Interviewer: A methionine sits amid the helices at this site on a bacterial DUF4111 domain-containing protein, and a 63-residue minibinder is modelled against it.

The target is: LISNVKGDERNVILTLSRMWFTLETEDICPKDIAAEWVIPKLPNQFLPLMELAVKGYRGEYVDKWDELENEVLLFVNYLKDKLEQMLESDD

The starting binder is: MSEEEEELLREAEEIVERLKKAADNPREAIRVILDSLMRLWPYLRLVVKREKAKGLIGYFFGD

Folding the sequences together gives this model.
């Protein structure tokens, strides 16, 4: 069972962060800024993954998400679930 | 490209056209992307880059 996000995990994580930023603030911002804005809202288990995504965007981490496949899937689903809740709560 | 991949690409093309029509509605654009993301992400990125989509769509899928 291969996730279609495999190979592009950083970009998925950062795009979901931008979506969160936009839904709450009605504004846009760079990917690393959105991710950092989300960090204080995250459960502790996901902080290292967001930090790696920020470092990867800044060229400070060579992406090695293969070793974290299960953790990344949990994180992506967490972010998707939060965004879906925000979309439902407005109506 | 396999027949399955061609069908996924065509689905992504239809979704990006839907996103272009919802371009000024962030909630609708995000909803459409979230619904298709897990299945179509690489194809959505390819289509958006190939067509040089602008505005909110280019923002979400851009580098």
């Amino acid at each position: 069972l291969i996730s279609n996000v495999k190979g592009d995990e950083r970009n998925v994580i950062l795009t979901l962060s931008r979506m969160w930023f936009t839904l709450e603030t009605e504004d846009i911002c760079p990917k690393d800024i959105a991710a950092e804005w989300v960090i204080p809202k995250l459960p502790n288990q996901f902080l290292p993954l967001m930090e790696l995504a920020v470092k990867g965007y800044r060229g400070e981490y060579v992406d090695k998400w293969d070793e974290l496949e299960n953790e990344v899937l949990l994180f992506v689903n967490y972010l998707k679930d939060k965004l879906e809740q925000m979309l439902e709560s407005d109506d | 490209m396999s027949e399955e991949e061609e069908e996924l690409l065509r689905e992504a093309e239809e979704i990006v056209e839907r996103l272009k029509k919802a371009a000024d509605n962030p909630r609708e654009a995000i909803r459409v992307i979230l619904d298709s993301l897990m299945r179509l992400w690489p194809y959505l990125r390819l289509v958006v880059k190939r067509e040089k989509a602008k505005g909110l769509i280019g923002y979400f899928f851009g580098d």

How do they meet?

Designer: Target Met19 lies against binder Ile30 and Ile33 from helix 2 and Phe60 from helix 3. All structures and effects on binding here are computed, and none has been checked by experiment. Each mutant is compared with the parent, the best design so far.

Interviewer: Binder Leu34, in helix 2, rests against target Lys80 and Leu83. True or false: with leucine 34 to lysine, the binder no longer binds as well as the parent.

Designer: True, it is predicted to bind far less well, and no reliable complex emerges. Burying a charge beside target Leu83 is probably costly.

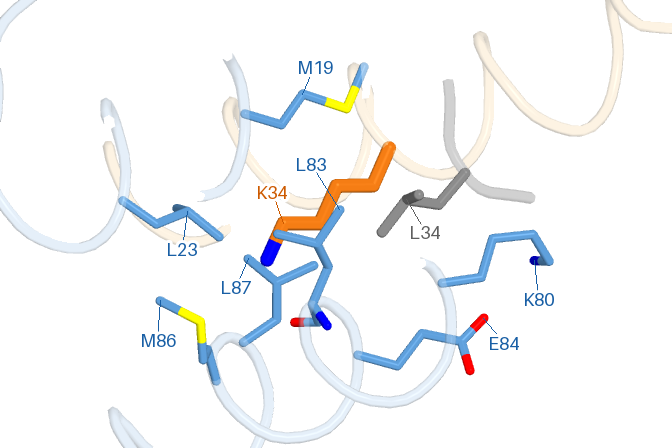
Leucine 34 to lysine, overlaid on the parent's pose, with the old side chain gray, the new one orange, and target residues including Lys80 and Leu83 blue. These views use one predicted model apiece and draw its polar contacts as dashes; the text follows the consensus of the predictions, so the two can differ.

Interviewer: Binder Arg39, in helix 2, has a backbone hydrogen bond with target Asn4. Would you expect arginine 39 to glutamate to loosen the hold?

Designer: No, the predicted hold is about the same, and the parent stays. Glutamate only grazes Asn4, so that contact seems to matter little.

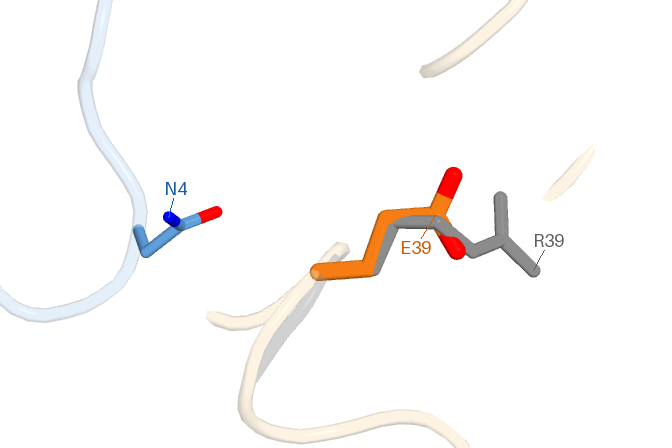
Arginine 39 to glutamate beside target Asn4.

Interviewer: Next come arginine 27 to glutamine, leucine 37 to tyrosine, tyrosine 59 to alanine and phenylalanine 60 to arginine. The arginine pairs with target Asp90, the leucine brushes target Val12, and both rings lie against target Arg18. Does this set raise, lower or preserve binding?

Designer: It lowers predicted binding sharply, leaving no dependable placement. Losing a salt bridge and both rings could explain it, but no mutation can be singled out.

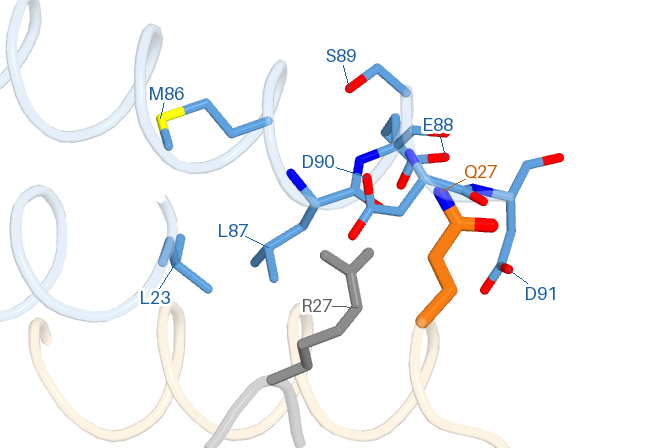
Arginine 27 to glutamine, overlaid on the parent's pose near target Leu87 and Asp90.

Interviewer: I'm thinking about phenylalanine 61 to leucine, at a helix 3 position with no lasting target contact. Worth it?

Designer: Probably, yes. A gain in binding is predicted, and this becomes the parent. The leucine makes no lasting contact either. Binder Leu34 gains target Met19 and binder Gly62 loses a hydrogen bond to target Lys31, but the contacts don't clearly explain the gain.

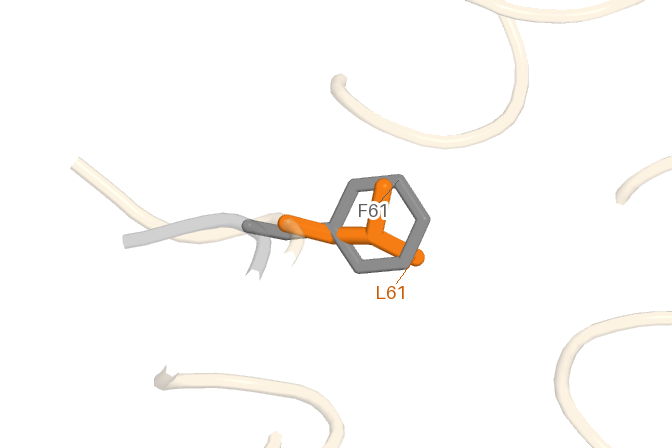
Phenylalanine 61 to leucine, with no target residue near enough to draw.

Interviewer: Take arginine 27 to glutamine, isoleucine 30 to serine, leucine 34 to proline and proline 42 to tryptophan, all in helix 2. The originals touch target Asp90, Leu23, Leu83 and Asn4, respectively. How does affinity change?

Designer: It is predicted to fall steeply, with no trustworthy complex. Proline may disrupt the helix and serine gives up hydrophobic surface, though the effects aren't separable.

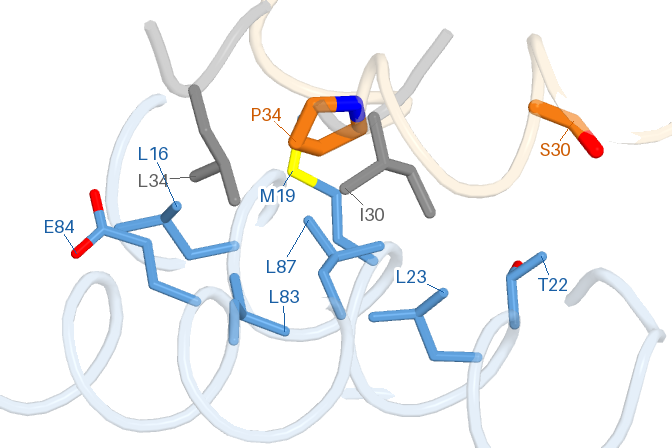
Leucine 34 to proline and isoleucine 30 to serine, overlaid on the parent's pose near target Met19, Leu23 and Leu83.

Interviewer: Evaluate arginine 27 to tyrosine, arginine 31 to methionine, methionine 38 to glutamine and tyrosine 59 to phenylalanine. Both arginines lean on target Leu87, the methionine meets target Lys80, and the tyrosine hydrogen-bonds to target Cys29's backbone. Better, worse or equivalent?

Designer: A far worse binder in the prediction, with no convincing placement. The lost salt bridges of binder Arg27 and the missing hydroxyl at 59 are both possible causes.

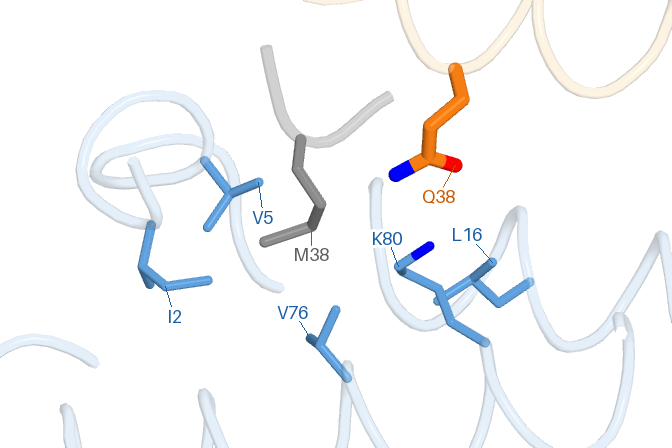
Methionine 38 to glutamine, overlaid on the parent's pose near target Val76 and Lys80.

Interviewer: Binder Trp41, in helix 2, hydrogen-bonds to target Asp8 and covers target Asn11, Val12 and Thr15. True or false: tryptophan 41 to serine weakens binding.

Designer: False; it is predicted to bind about as well, and the parent stays. Serine keeps the Asp8 bond, while binder Leu37 settles against target Val12, Thr15 and Leu16, perhaps compensating for the ring.

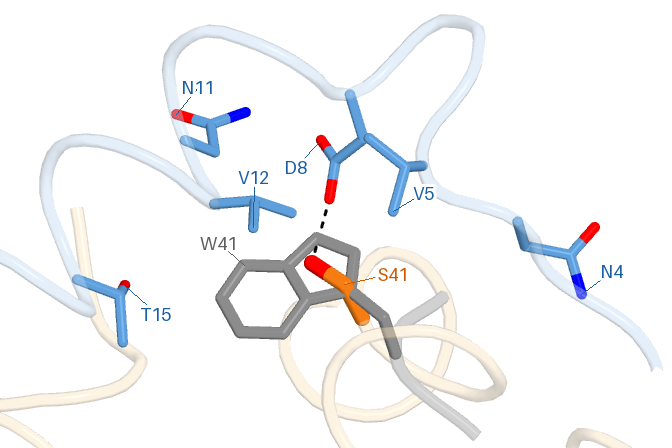
Tryptophan 41 to serine near target Asp8, Asn11, Val12 and Thr15.

Interviewer: Now arginine 27 to lysine, arginine 31 to methionine, tryptophan 41 to histidine and phenylalanine 60 to isoleucine. The arginines touch target Leu87, and both rings touch target Thr15. Would you expect a looser hold?

Designer: Yes, the modelled hold loosens greatly. The binder shifts, its positions 27 and 31 lose steady contact, histidine meets target Leu1, and isoleucine retains only target Met19. Several anchors probably weaken together.

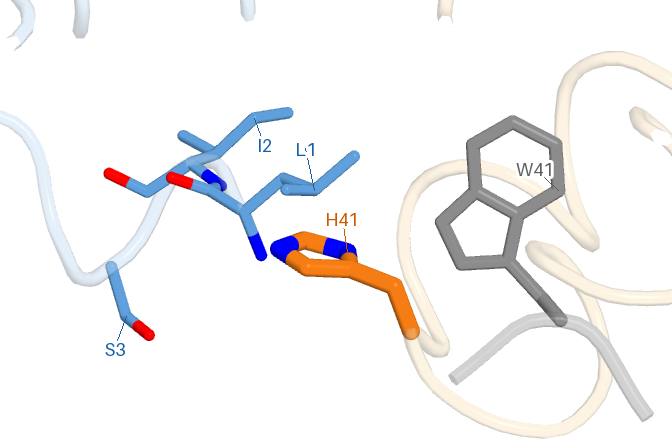
Tryptophan 41 to histidine near target Leu1, Ile2 and Ser3, with the parent overlaid on the mutant's pose.

Interviewer: Consider arginine 27 to histidine, leucine 37 to valine, proline 42 to valine and tyrosine 59 to arginine. On the target, the originals respectively pair with Asp90 and Asp91, brush Val12, touch Asn4 and lie against Arg18. Is binding raised, lowered or preserved?

Designer: Greatly lowered, by prediction, and the binder finds no clear seat. Histidine probably cannot keep the salt bridges, and the new arginine may repel target Arg18, but neither is isolated.

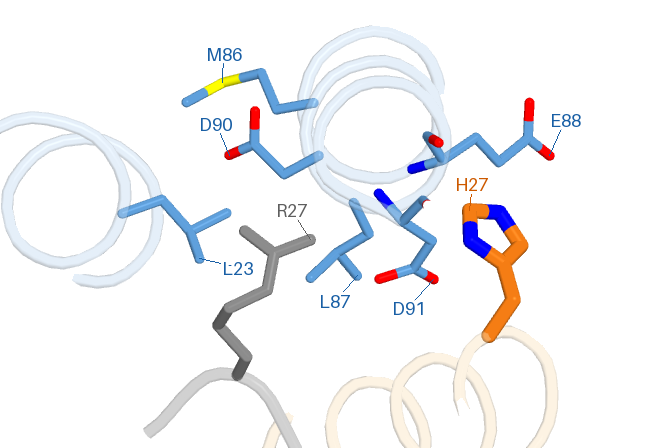
Arginine 27 to histidine, overlaid on the parent's pose near target Leu87, Asp90 and Asp91.

Interviewer: What about tyrosine 59 to tryptophan alone? The tyrosine lies against target Arg18 and Ile28 and bonds to target Cys29's backbone. Worth it?

Designer: Probably not; binding is predicted to fall a long way. Tryptophan touches all three residues, but the hydrogen bond to Cys29 disappears. That suggests a larger ring cannot replace a well-placed hydroxyl.

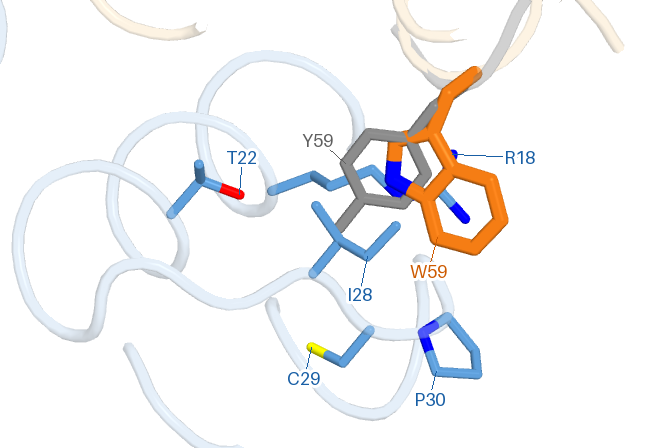
Tyrosine 59 to tryptophan beside target Arg18, Ile28 and Cys29.

Interviewer: In this parent, binder Arg39 still has its backbone bond with target Asn4. How does arginine 39 to glutamate change affinity here?

Designer: It leaves predicted affinity about unchanged and isn't kept. The bond survives this time, consistent with a contact that needs no particular charge.

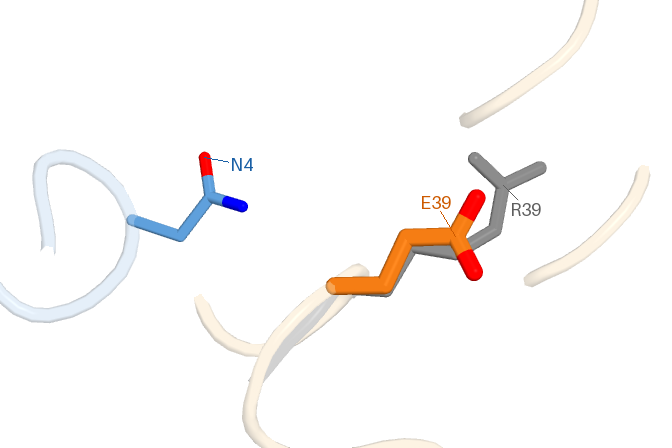
Arginine 39 to glutamate next to target Asn4.

Interviewer: Evaluate leucine 8 to tyrosine, methionine 38 to leucine, tryptophan 41 to serine and alanine 53 to valine. Binder Leu8, in helix 1, and Ala53, in a loop, lack steady target contacts. The methionine meets target Asn4 and Lys80, and the tryptophan bonds to target Asp8. Better, worse or equivalent?

Designer: A better binder, by prediction, and all four pass into the new parent. Binder Leu38 nestles against target Val5, Val76 and Lys80, with a backbone bond to Asn4. Serine holds Asp8, tyrosine skims target Ile2 and Asn4, and valine 53 has no steady contact. Binder Arg31 also gains a salt bridge to target Asp91. Branched leucine may suit the hydrophobic patch, but the credit belongs to the set.

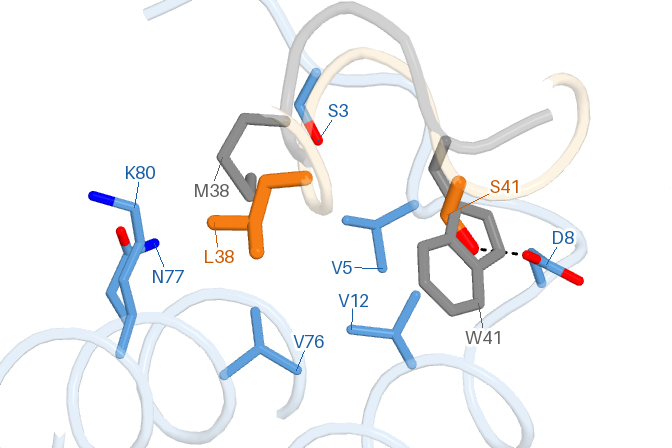
Methionine 38 to leucine and tryptophan 41 to serine near target Val5, Asp8, Val76 and Lys80.

Interviewer: True or false: arginine 39 to lysine, at that backbone contact with target Asn4, weakens binding.

Designer: False; computed binding is about the same, so the parent stays. The bond persists, and binder Tyr8 rests more fully on Asn4. Position 39 again seems tolerant.

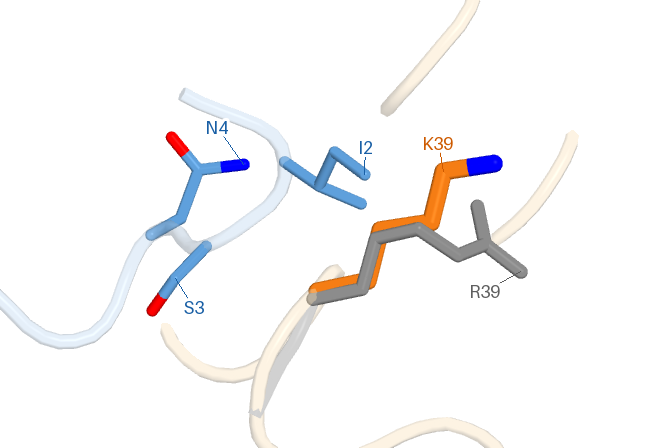
Arginine 39 to lysine near target Ile2, Ser3 and Asn4.

Interviewer: Binder Arg31 lies against target Leu87 and pairs with target Asp91. Would you expect arginine 31 to glycine to loosen the hold?

Designer: Yes, the predicted hold is far looser. The binder shifts, glycine merely grazes target Thr15, and binder Arg27 loses Asp91 too. Glycine removes the side chain and may also destabilize helix 2.

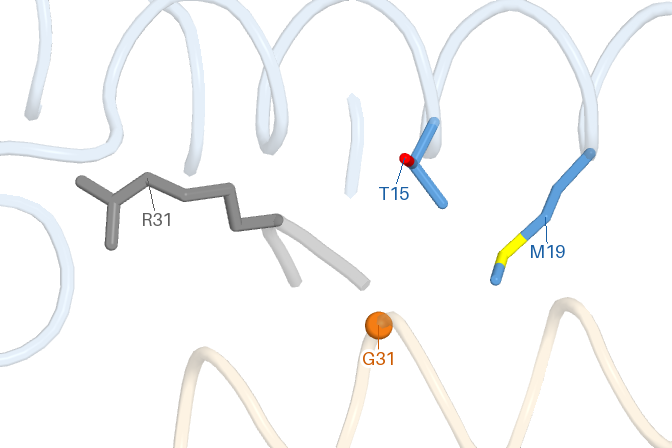
Arginine 31 to glycine near target Thr15 and Met19, with the parent overlaid on the mutant's pose.

Interviewer: Binder Leu37 sits against target Val12, Thr15 and Leu16. Does leucine 37 to glutamine raise, lower or preserve binding?

Designer: It lowers predicted binding. Glutamine still reaches Val12 and Leu16 but loses Thr15, and its polar amide probably suits this greasy patch less well.

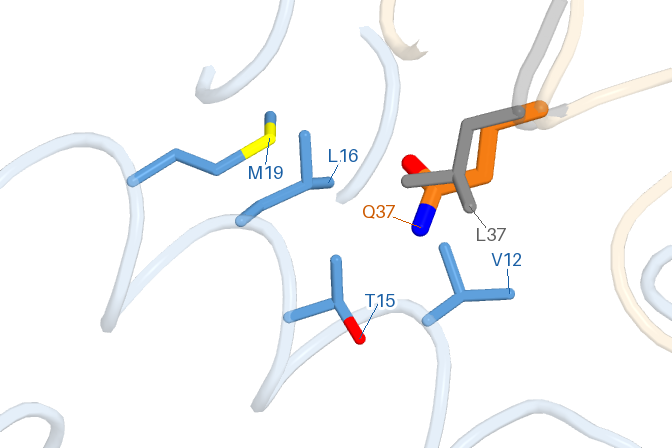
Leucine 37 to glutamine beside target Val12, Thr15 and Leu16.

Interviewer: I'm thinking about isoleucine 30 to lysine, arginine 45 to asparagine, leucine 56 to isoleucine and phenylalanine 60 to tyrosine. Binder Ile30 and Phe60 touch target Met19, the arginine pairs with target Asp8, and the leucine skims target Ile28. Worth it?

Designer: Probably not; a large loss is predicted, without a credible complex. A charge beside Met19 or the lost salt bridge could contribute, though the causes remain entangled.

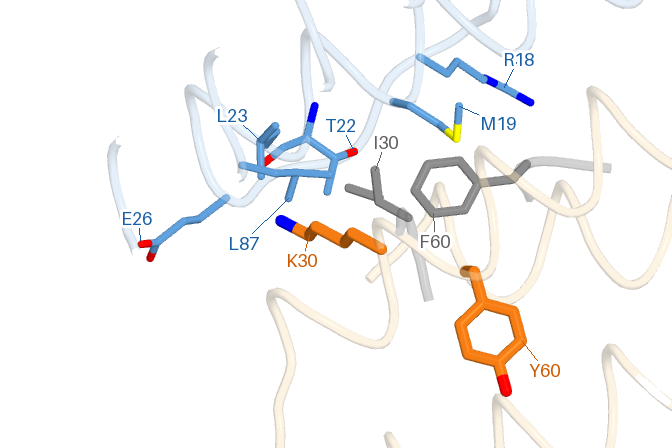
Phenylalanine 60 to tyrosine and isoleucine 30 to lysine, overlaid on the parent's pose near target Arg18, Met19 and Leu23.

Interviewer: Take tyrosine 8 to methionine, isoleucine 33 to leucine, leucine 34 to arginine and phenylalanine 60 to glutamine. The tyrosine brushes target Asn4, binder Leu34 meets target Lys80, Leu83 and Glu84, and the other two touch target Met19. How does affinity change?

Designer: It is expected to drop greatly. On the target, arginine gains a salt bridge to Glu84, glutamine bonds to Thr22, leucine keeps Met19, and methionine finds no steady partner. But the binder shifts, and its Arg27 and Arg31 lose target Asp91. The new polar contacts apparently cannot make up for the disturbed fit.

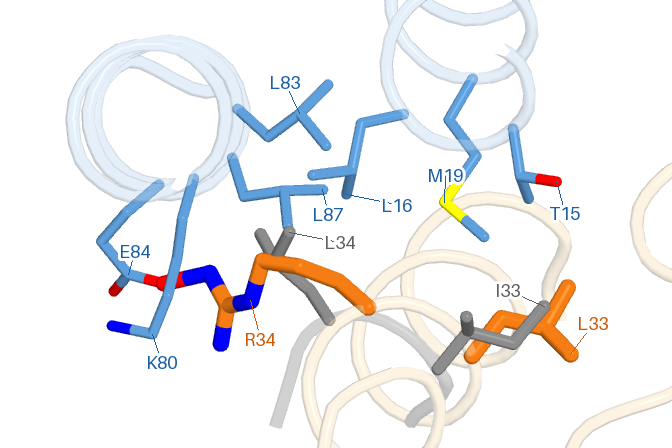
Leucine 34 to arginine and isoleucine 33 to leucine near target Met19, Leu83 and Glu84.

Interviewer: Which design comes out best?

Designer: The one combining phenylalanine 61 to leucine with leucine 8 to tyrosine, methionine 38 to leucine, tryptophan 41 to serine and alanine 53 to valine. It is predicted to bind far better than the start, with a confidently modelled interface.

Its sequence is: MSEEEEEYLREAEEIVERLKKAADNPREAIRVILDSLLRLSPYLRLVVKREKVKGLIGYFLGD

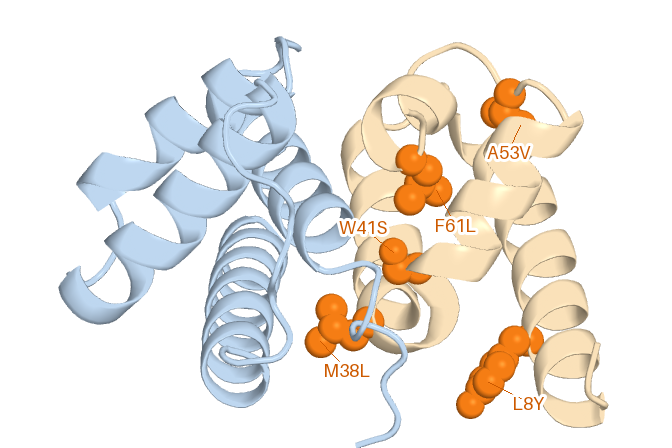
The whole final complex, with the target pale blue, the binder pale orange, and side chains that differ from the start as orange spheres.

Interviewer: What does this target want from a binder?

Designer: The predictions favor a hydrophobic face on binder helix 2: Ile30 and Ile33 on target Met19, Leu34 on target Leu83, Leu37 on target Val12 and Leu16, and Leu38 on target Val5 and Val76. Salt bridges flank it, from binder Arg27 and Arg31 to the target's Asp90 and Asp91 end, and from binder Arg45 to target Asp8. On helix 3, they favor Phe60 against target Met19 and Tyr59 bonding to target Cys29's backbone.

Single mutations support binder positions 31, 34, 37 and 59; the others rest on contacts and combined changes. Position 39 accepts either charge, 41 accepts serine or tryptophan, and 61 does better with leucine than phenylalanine. The predictions argue against charged or polar residues in the hydrophobic face, glycine at 31, and trading the tyrosine at 59 for a bulkier ring.